# Fitting a minibinder to an Acetobacter COQ9 domain

The surface this binder covers has an acidic patch, an exposed loop and a largely hydrophobic pocket edged with basic residues. It belongs to a COQ9 C-terminal domain-containing protein from Acetobacter.

Target sequence: MSGRDRILQFAAGAGYGLLQGMTPPSVEHSGERDQALKALAGVAGEKGWTLAALKDVAGPDADLLFPGGRTEILEAWADLVDREMTERVLLAIDEGECPRLSQKVRRAVLERLDILEPYRTAERRAATVLLSPCAGTIAPRILSRTVNAIWDASEDVSGGVTWATKRISLTGIYVPTFLAWLGGADHGRVERILDSGLARTRRLGELKQRMFRPGGLRAA

Starting minibinder: RRRRRRIRRLRRRLRRLRRRHPGASEDEIVEEQLRQQREDDEDWIKPPPGDDVASEEEIRRVLESA

Predicted starting complex, target first:
Amino acid sequence: MSGRDRILQFAAGAGYGLLQGMTPPSVEHSGERDQALKALAGVAGEKGWTLAALKDVAGPDADLLFPGGRTEILEAWADLVDREMTERVLLAIDEGECPRLSQKVRRAVLERLDILEPYRTAERRAATVLLSPCAGTIAPRILSRTVNAIWDASEDVSGGVTWATKRISLTGIYVPTFLAWLGGADHGRVERILDSGLARTRRLGELKQRMFRPGGLRAA
Amino acid sequence: RRRRRRIRRLRRRLRRLRRRHPGASEDEIVEEQLRQQREDDEDWIKPPPGDDVASEEEIRRVLESA
Repeated sequence: MSGRDRILQFAAGAGYGLLQGMTPPSVEHSGERDQALKALAGVAGEKGWTLAALKDVAGPDADLLFPGGRTEILEAWADLVDREMTERVLLAIDEGECPRLSQKVRRAVLERLDILEPYRTAERRAATVLLSPCAGTIAPRILSRTVNAIWDASEDVSGGVTWATKRISLTGIYVPTFLAWLGGADHGRVERILDSGLARTRRLGELKQRMFRPGGLRAA
Repeated sequence: RRRRRRIRRLRRRLRRLRRRHPGASEDEIVEEQLRQQREDDEDWIKPPPGDDVASEEEIRRVLESA
């Protein structure tokens, strides 16, 4: 099985899980939790995402910040990264960058990976935890929140069916891009994968529109 | 909730439009927001006709609270 086939198979499974967890609860945050998460992420590549490592970097009582343990830590870390990504994208939009919706989404994905660049080894360790049989539904929840955060940063105002199809299509763009980065892809390859996914989404939308046009479906 | 997040995003977009168009009337801001929503639809996945985007009434309600 090729690496591309594994990526596509994972993206399909993640998309299905995203539909199952479309409205996960918000992650609570604070400056103290954020500081502890950044300190832990700095060592998690070597020490793992553990309560012991958390106490080493943030003090003997730091586990009280995360009573849900490693699960809560990983969800809170993903939330912190999502919030930093959103701040960067909104600043760029305020300065007049990314005038089109697809450019806002593209920027959000790239900003998220730029934030994560110093933490690639920590992210690989997080992936082994999240993909383990014991993780349950943590990965779908994290993915759902990240997809929602990208649309929030892009200031999308769609609802209903359009909102649902946008979540599905973005999952199909984001997951392959993230997995390629996780596997060591450089910046140029990440951009090519991302841009290919955006182009595929545009073509799928055009086909969908032709199928729903009055008279267009009756050509046969 | 999704509705509260959507209203927050709409409010942010409208505040930006006001900043970039000082002196614009409420009607001019509404027209520009609707134009941008049409551009967004064409740039991503053009949806079937319907009410899946912010309506003029919703835009005006958010403007009144901004």

All structures and outcomes here are computed, and none has been measured experimentally. Each design makes swaps in the running best, initially the starting minibinder. Residues numbered up to 66 are the binder's, and those from 90 upward are the target's.

## The pocket and the acidic patch

Q: With lysine in place of Arg8, glutamate in place of Arg16, histidine in place of Trp44 and tryptophan in place of Ala54, would predicted binding be better or worse?

A: Far worse, with no reliable placement on the target. Trp44 had filled the pocket around target Val105, Trp151 and Leu198, while Arg16 paired with Asp94 and Glu155. A smaller ring and a reversed charge are both plausible causes.

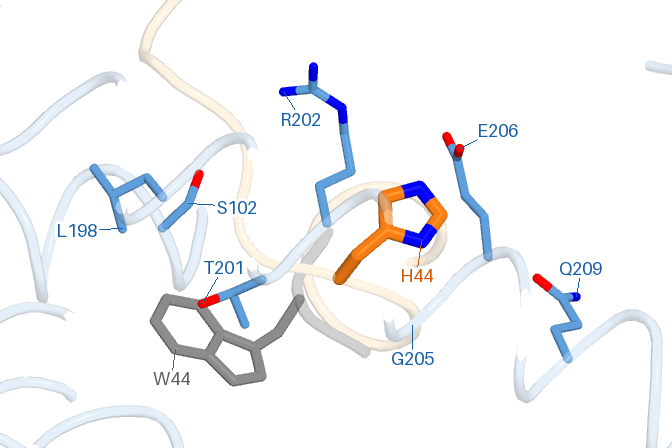
Histidine (orange, new) in place of Trp44 (gray, old), with target residues including Ser102, Leu198 and Thr201 in blue. The close-ups each come from a single predicted structure, whose polar contacts are dashed; some don't hold up in repeat predictions, and the text doesn't count them.

Q: How do aspartate in place of Arg9, glutamine in place of Arg12, isoleucine in place of Asp40 and glutamate in place of Asp43 change predicted binding?

A: They erode it severely, leaving the binder's position uncertain. The arginines had formed salt bridges with target Asp152 and Glu155. Asp40 lay against Leu101, and Asp43 hydrogen-bonded to the Leu101 and Ser102 backbone, where longer glutamate may fit poorly.

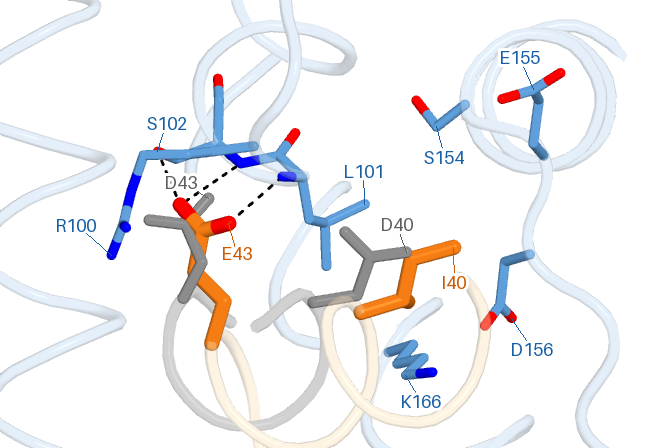
Glutamate in place of Asp43 and isoleucine in place of Asp40, with target Arg100, Leu101 and Ser102.

Q: Is a design with lysine in place of Arg13, alanine in place of Arg19 and glutamate in place of Asp40 predicted to be tighter or looser?

A: Much looser in the model. Lys13 lacks arginine's hydrogen bond to the target's Glu155 backbone, and Ala19 gives up the Asp94 salt bridge. Glu40's new bridge to Lys104 apparently cannot compensate.

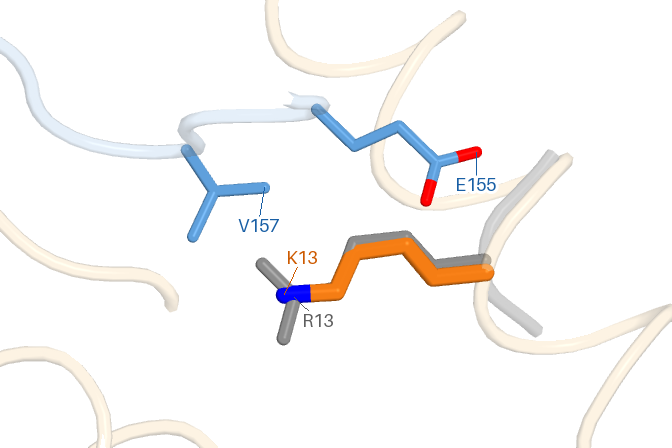
Lysine in place of Arg13, near target Glu155 and Val157.

Q: Does glycine in place of Gln33 make a stronger predicted binder?

A: No, it is predicted to be weaker, despite new contacts elsewhere. Gln33 only grazes target Val157, so the cost may come from glycine destabilizing the binder's second helix.

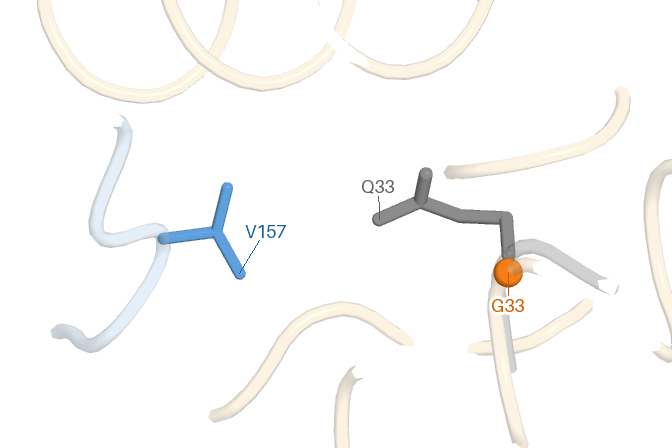
Glycine in place of Gln33, near target Val157.

Q: How would you describe the expected impact of histidine in place of Arg13?

A: Strongly negative, most likely. No dependable bound structure emerges. Histidine is shorter and mostly neutral, so it may miss the hydrogen bond that arginine makes to the target's Glu155 backbone.

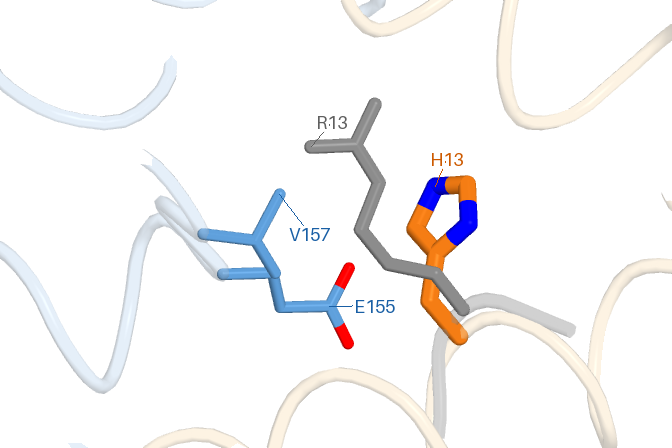
Histidine in place of Arg13, with target Glu155 and Val157.

## The periphery and the pocket

Q: Does serine in place of Arg1 leave predicted affinity intact?

A: No, predicted affinity increases, and this becomes the running best. Neither residue holds a contact with the target, so the interface offers no explanation.

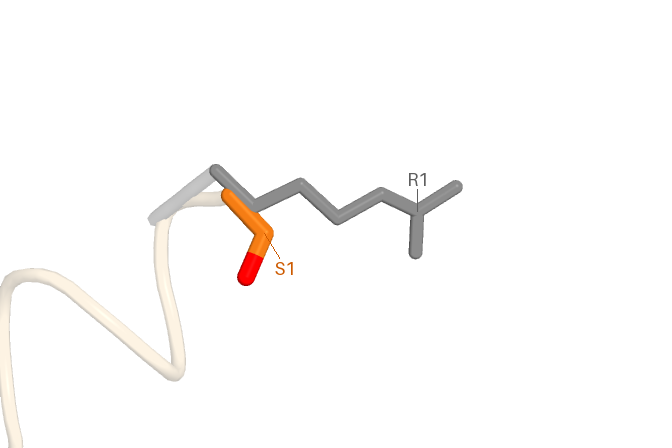
Serine in place of Arg1, with no target residue close enough to show.

Q: Would lysine in place of Arg20, asparagine in place of Pro47 and serine in place of Asp51 make predicted binding better or worse?

A: Worse. Lys20 loses the hydrogen bonds to the target's Ile93 and Asp94 backbone, which may need arginine's broad tip. Asn47 gives up proline's close fit against Val161 and Thr162, Ser51 merely brushes Thr162, and Trp44 loses its bond to Ser169.

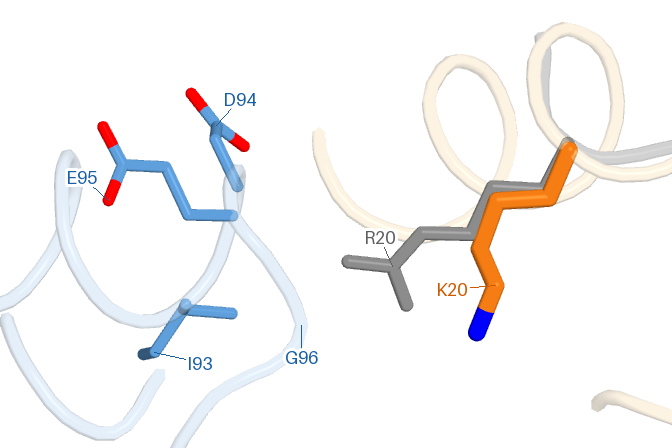
Lysine in place of Arg20, near target Ile93 and Asp94.

Q: How does modelled binding change with serine in place of Asp41, glycine in place of Ile45 and valine in place of Ile59?

A: It gets a boost, and all three swaps carry forward. Positions 41 and 59 make no lasting target contact. Gly45 sheds isoleucine's packing against target Thr201 and Gly205, while Asp43 gains a salt bridge and backbone hydrogen bond to Arg202. Less bulk may let this segment settle differently.

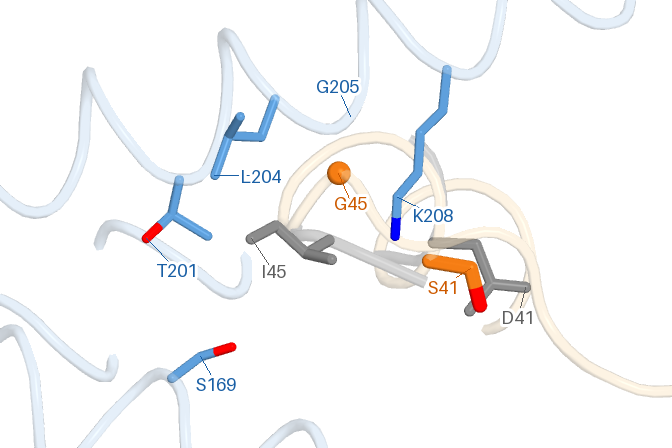
Glycine in place of Ile45 and serine in place of Asp41, with target Thr201, Gly205 and Lys208.

Q: With tryptophan in place of Arg16, histidine in place of Arg20, tyrosine in place of Trp44 and leucine in place of Asp52, is predicted binding tighter or looser?

A: Far looser, and the model cannot place the binder reliably. The swaps alter the pocket residue, the arginines holding target Asp94 and the aspartate bonded to Thr162. Any of them could be responsible.

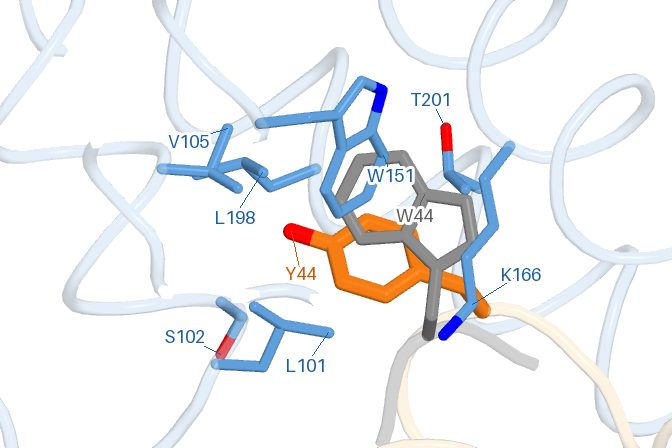
Tyrosine in place of Trp44, with target Val105, Trp151 and Leu198.

## The exposed loop and its flanking helices

Q: Do glutamine in place of Arg13 and phenylalanine in place of Ala54 give a stronger predicted binder?

A: No, it is expected to bind about as well, and neither swap is kept. Gln13 preserves the bond to the target's Glu155 backbone, suggesting that positive charge is dispensable here. Phe54 rests on Val157, but Arg6 and Leu10 lose their packing there.

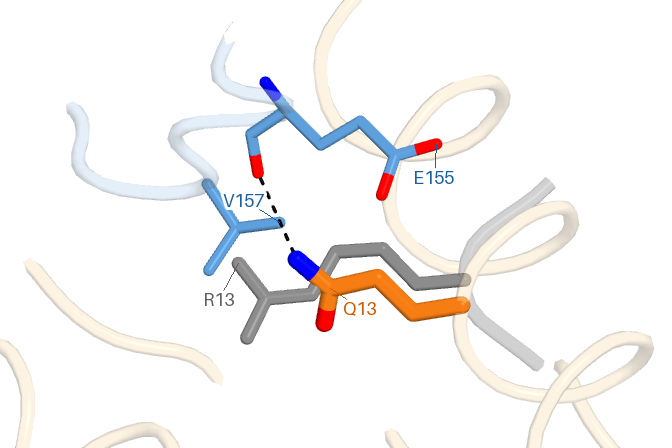
Glutamine in place of Arg13, near target Glu155 and Val157.

Q: What is the expected impact of tyrosine in place of Arg13 and methionine in place of Ala54?

A: Negligible, most likely, so the running best stands. Tyr13 hydrogen-bonds to target Asp152, backbone included, and Met54 leans on Val157. Arg12 gains a bridge to Asp152 as Arg9 loses its own, so gains and losses may cancel.

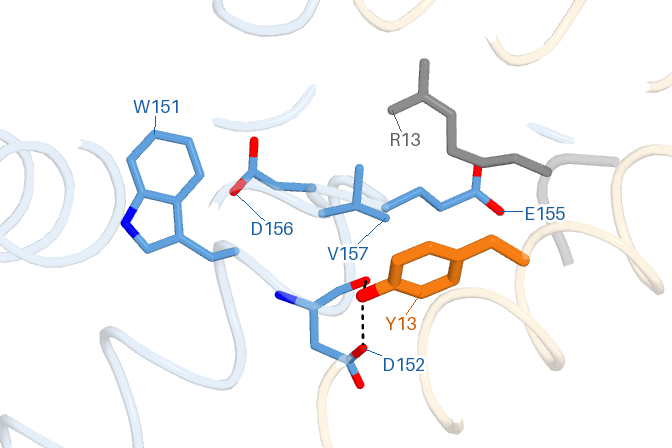
Tyrosine in place of Arg13, with target Asp152, Glu155 and Asp156.

Q: Is predicted affinity unchanged with alanine in place of Arg5, glycine in place of Arg9, glutamine in place of Arg13 and glutamate in place of Lys46?

A: No, it rises in the model, and all four swaps are kept. Positions 5 and 9 surrender their bridges to target Asp152, but Arg2 now pairs with Asp152 and Asp156, perhaps because it faces less competition. Gln13 retains the backbone bond. Unlike Lys46, Glu46 sits against Thr162, where nearby target lysines may favor its charge.

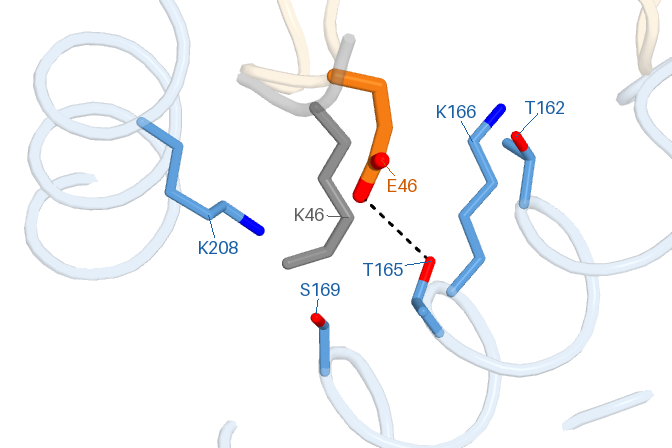
Glutamate in place of Lys46, with target Thr162, Lys166 and Lys208.

Q: Would aspartate in place of Pro48 and phenylalanine in place of Ala54 make predicted binding better or worse?

A: Better, and both join the running best. Asp48 drops proline's contact with target Gln209, while Trp44 gains a hydrogen bond to Ser169 and Gly45 gains one to Lys208. Phe54 touches Val157, as alanine did. Since an earlier design containing Phe54 brings no gain, a rearranged binder loop may contribute.

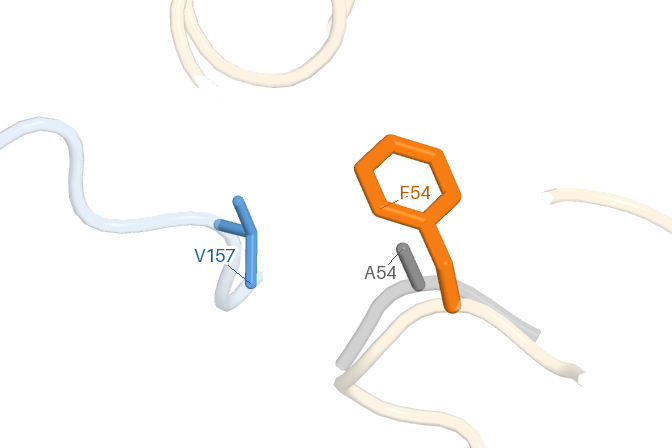
Phenylalanine in place of Ala54, near target Val157.

Q: How do arginine in place of Gly9, leucine in place of Arg18, lysine in place of Arg20 and isoleucine in place of Phe54 change predicted binding?

A: They erode it. Arg9 recovers target Asp152 and Asp156 while Arg2 loses them, consistent with competition. Lys20 again lacks arginine's backbone bonds. Ile54 still meets Val157, and Leu18 stays off the interface.

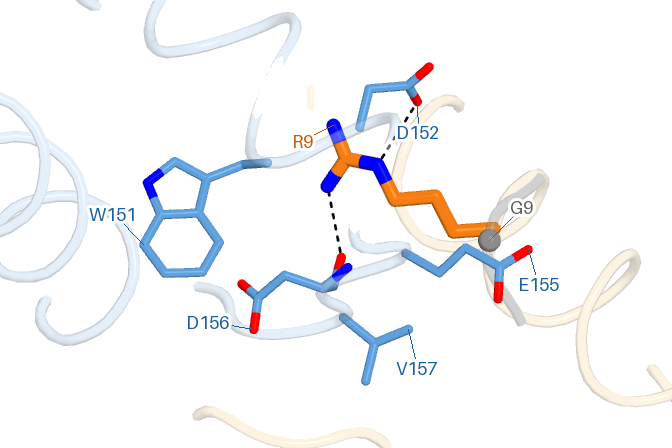
Arginine in place of Gly9, with target Asp152, Glu155 and Asp156.

Q: Relative to the running best, do proline in place of Arg6 and asparagine in place of Asp52 tighten or loosen predicted binding?

A: They loosen it. Pro6 loses hydrogen bonds to the target's Val157 and Ser158 backbone and may distort the first helix. Asn52 keeps bonds to Gly159 and the Thr162 side chain but loses the one to Thr162's backbone. Arg2's salt bridges also disappear.

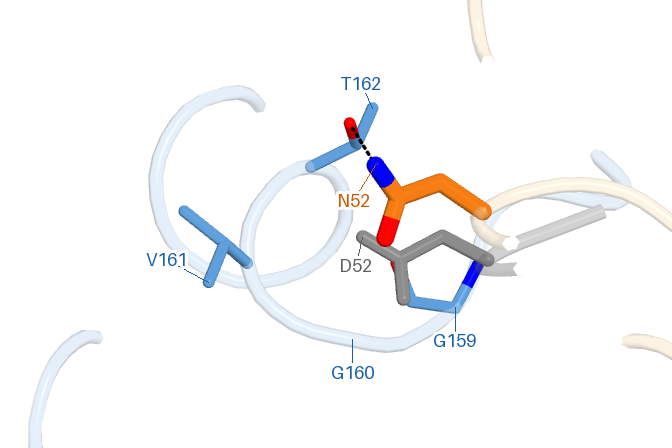
Asparagine in place of Asp52, with target Gly159, Gly160 and Thr162.

Q: Is a design with lysine in place of Leu10 and valine in place of Asp40 a stronger predicted binder?

A: No, it is predicted to be much weaker. Lys10 lies against target Val157. Val40 still touches Leu101, but its nonpolar side chain cannot replace aspartate's hydrogen bond to that backbone. Gln37, Gly45 and Glu46 lose contacts too, suggesting a wider shift.

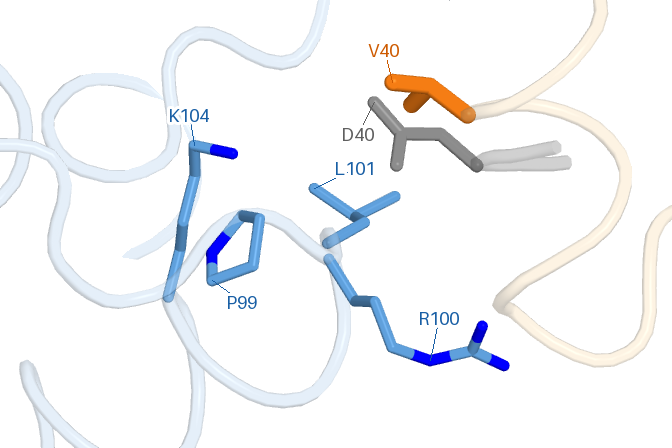
Valine in place of Asp40, with target Arg100, Leu101 and Lys104.

Q: What impact would you expect from arginine in place of Gly9, glutamine in place of Glu31, and alanine in place of both Gly45 and Phe54?

A: Strongly negative, most likely. Arg9 again takes over from Arg2 at the target's aspartates. Ala45 packs against Arg202 and Gly205 but loses the backbone bond to Lys208, and Ala54 scarcely reaches Val157. Position 31 remains out of contact.

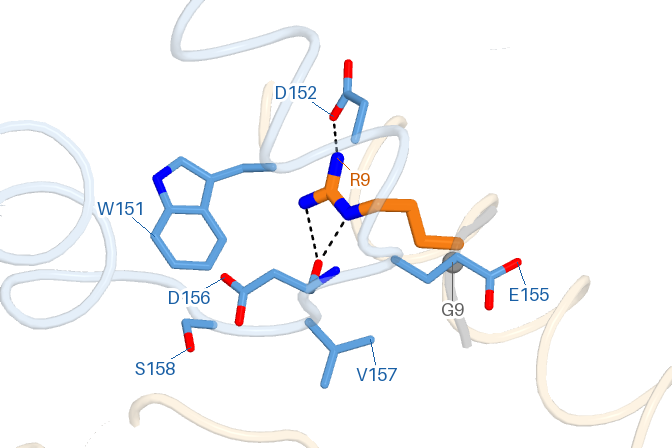
Arginine in place of Gly9, with target Asp152, Asp156 and Ser158.

## What this target wants

The best design overall is the one that adds Asp48 and Phe54. It has a confidently modelled interface and is predicted to bind far better than the start.

Final sequence: SRRRARIRGLRRQLRRLRRRHPGASEDEIVEEQLRQQREDSEDWGEPDPGDDVFSEEEVRRVLESA

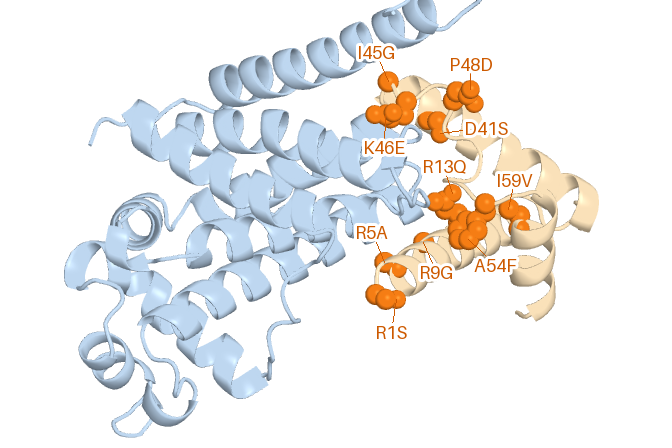
The final complex, with the target pale blue, the binder pale orange and side chains that differ from the start as orange spheres.

The predictions favor a large aromatic, Trp44, in the pocket, and short acidic side chains at binder positions 40, 43 and 52 that hydrogen-bond to target backbone. Along the acidic patch and exposed loop they favor arginines at 2, 6, 12, 16, 19 and 20. Position 13 appears to need a donor that reaches target backbone: designs with arginine, glutamine or tyrosine hold up, while those with lysine or histidine do not.

In the binder's loop, the favored arrangement has Gly45 bonding to target Lys208, Glu46 pairing with that same lysine, and hydrophobic Phe54 against Val157.

The predictions argue against crowding Arg2 with an arginine at 9, replacing Trp44 with a smaller ring, or putting lysine at 20, proline at 6 or glycine at 33. Most of these swaps come in combinations, so their individual roles remain inferences.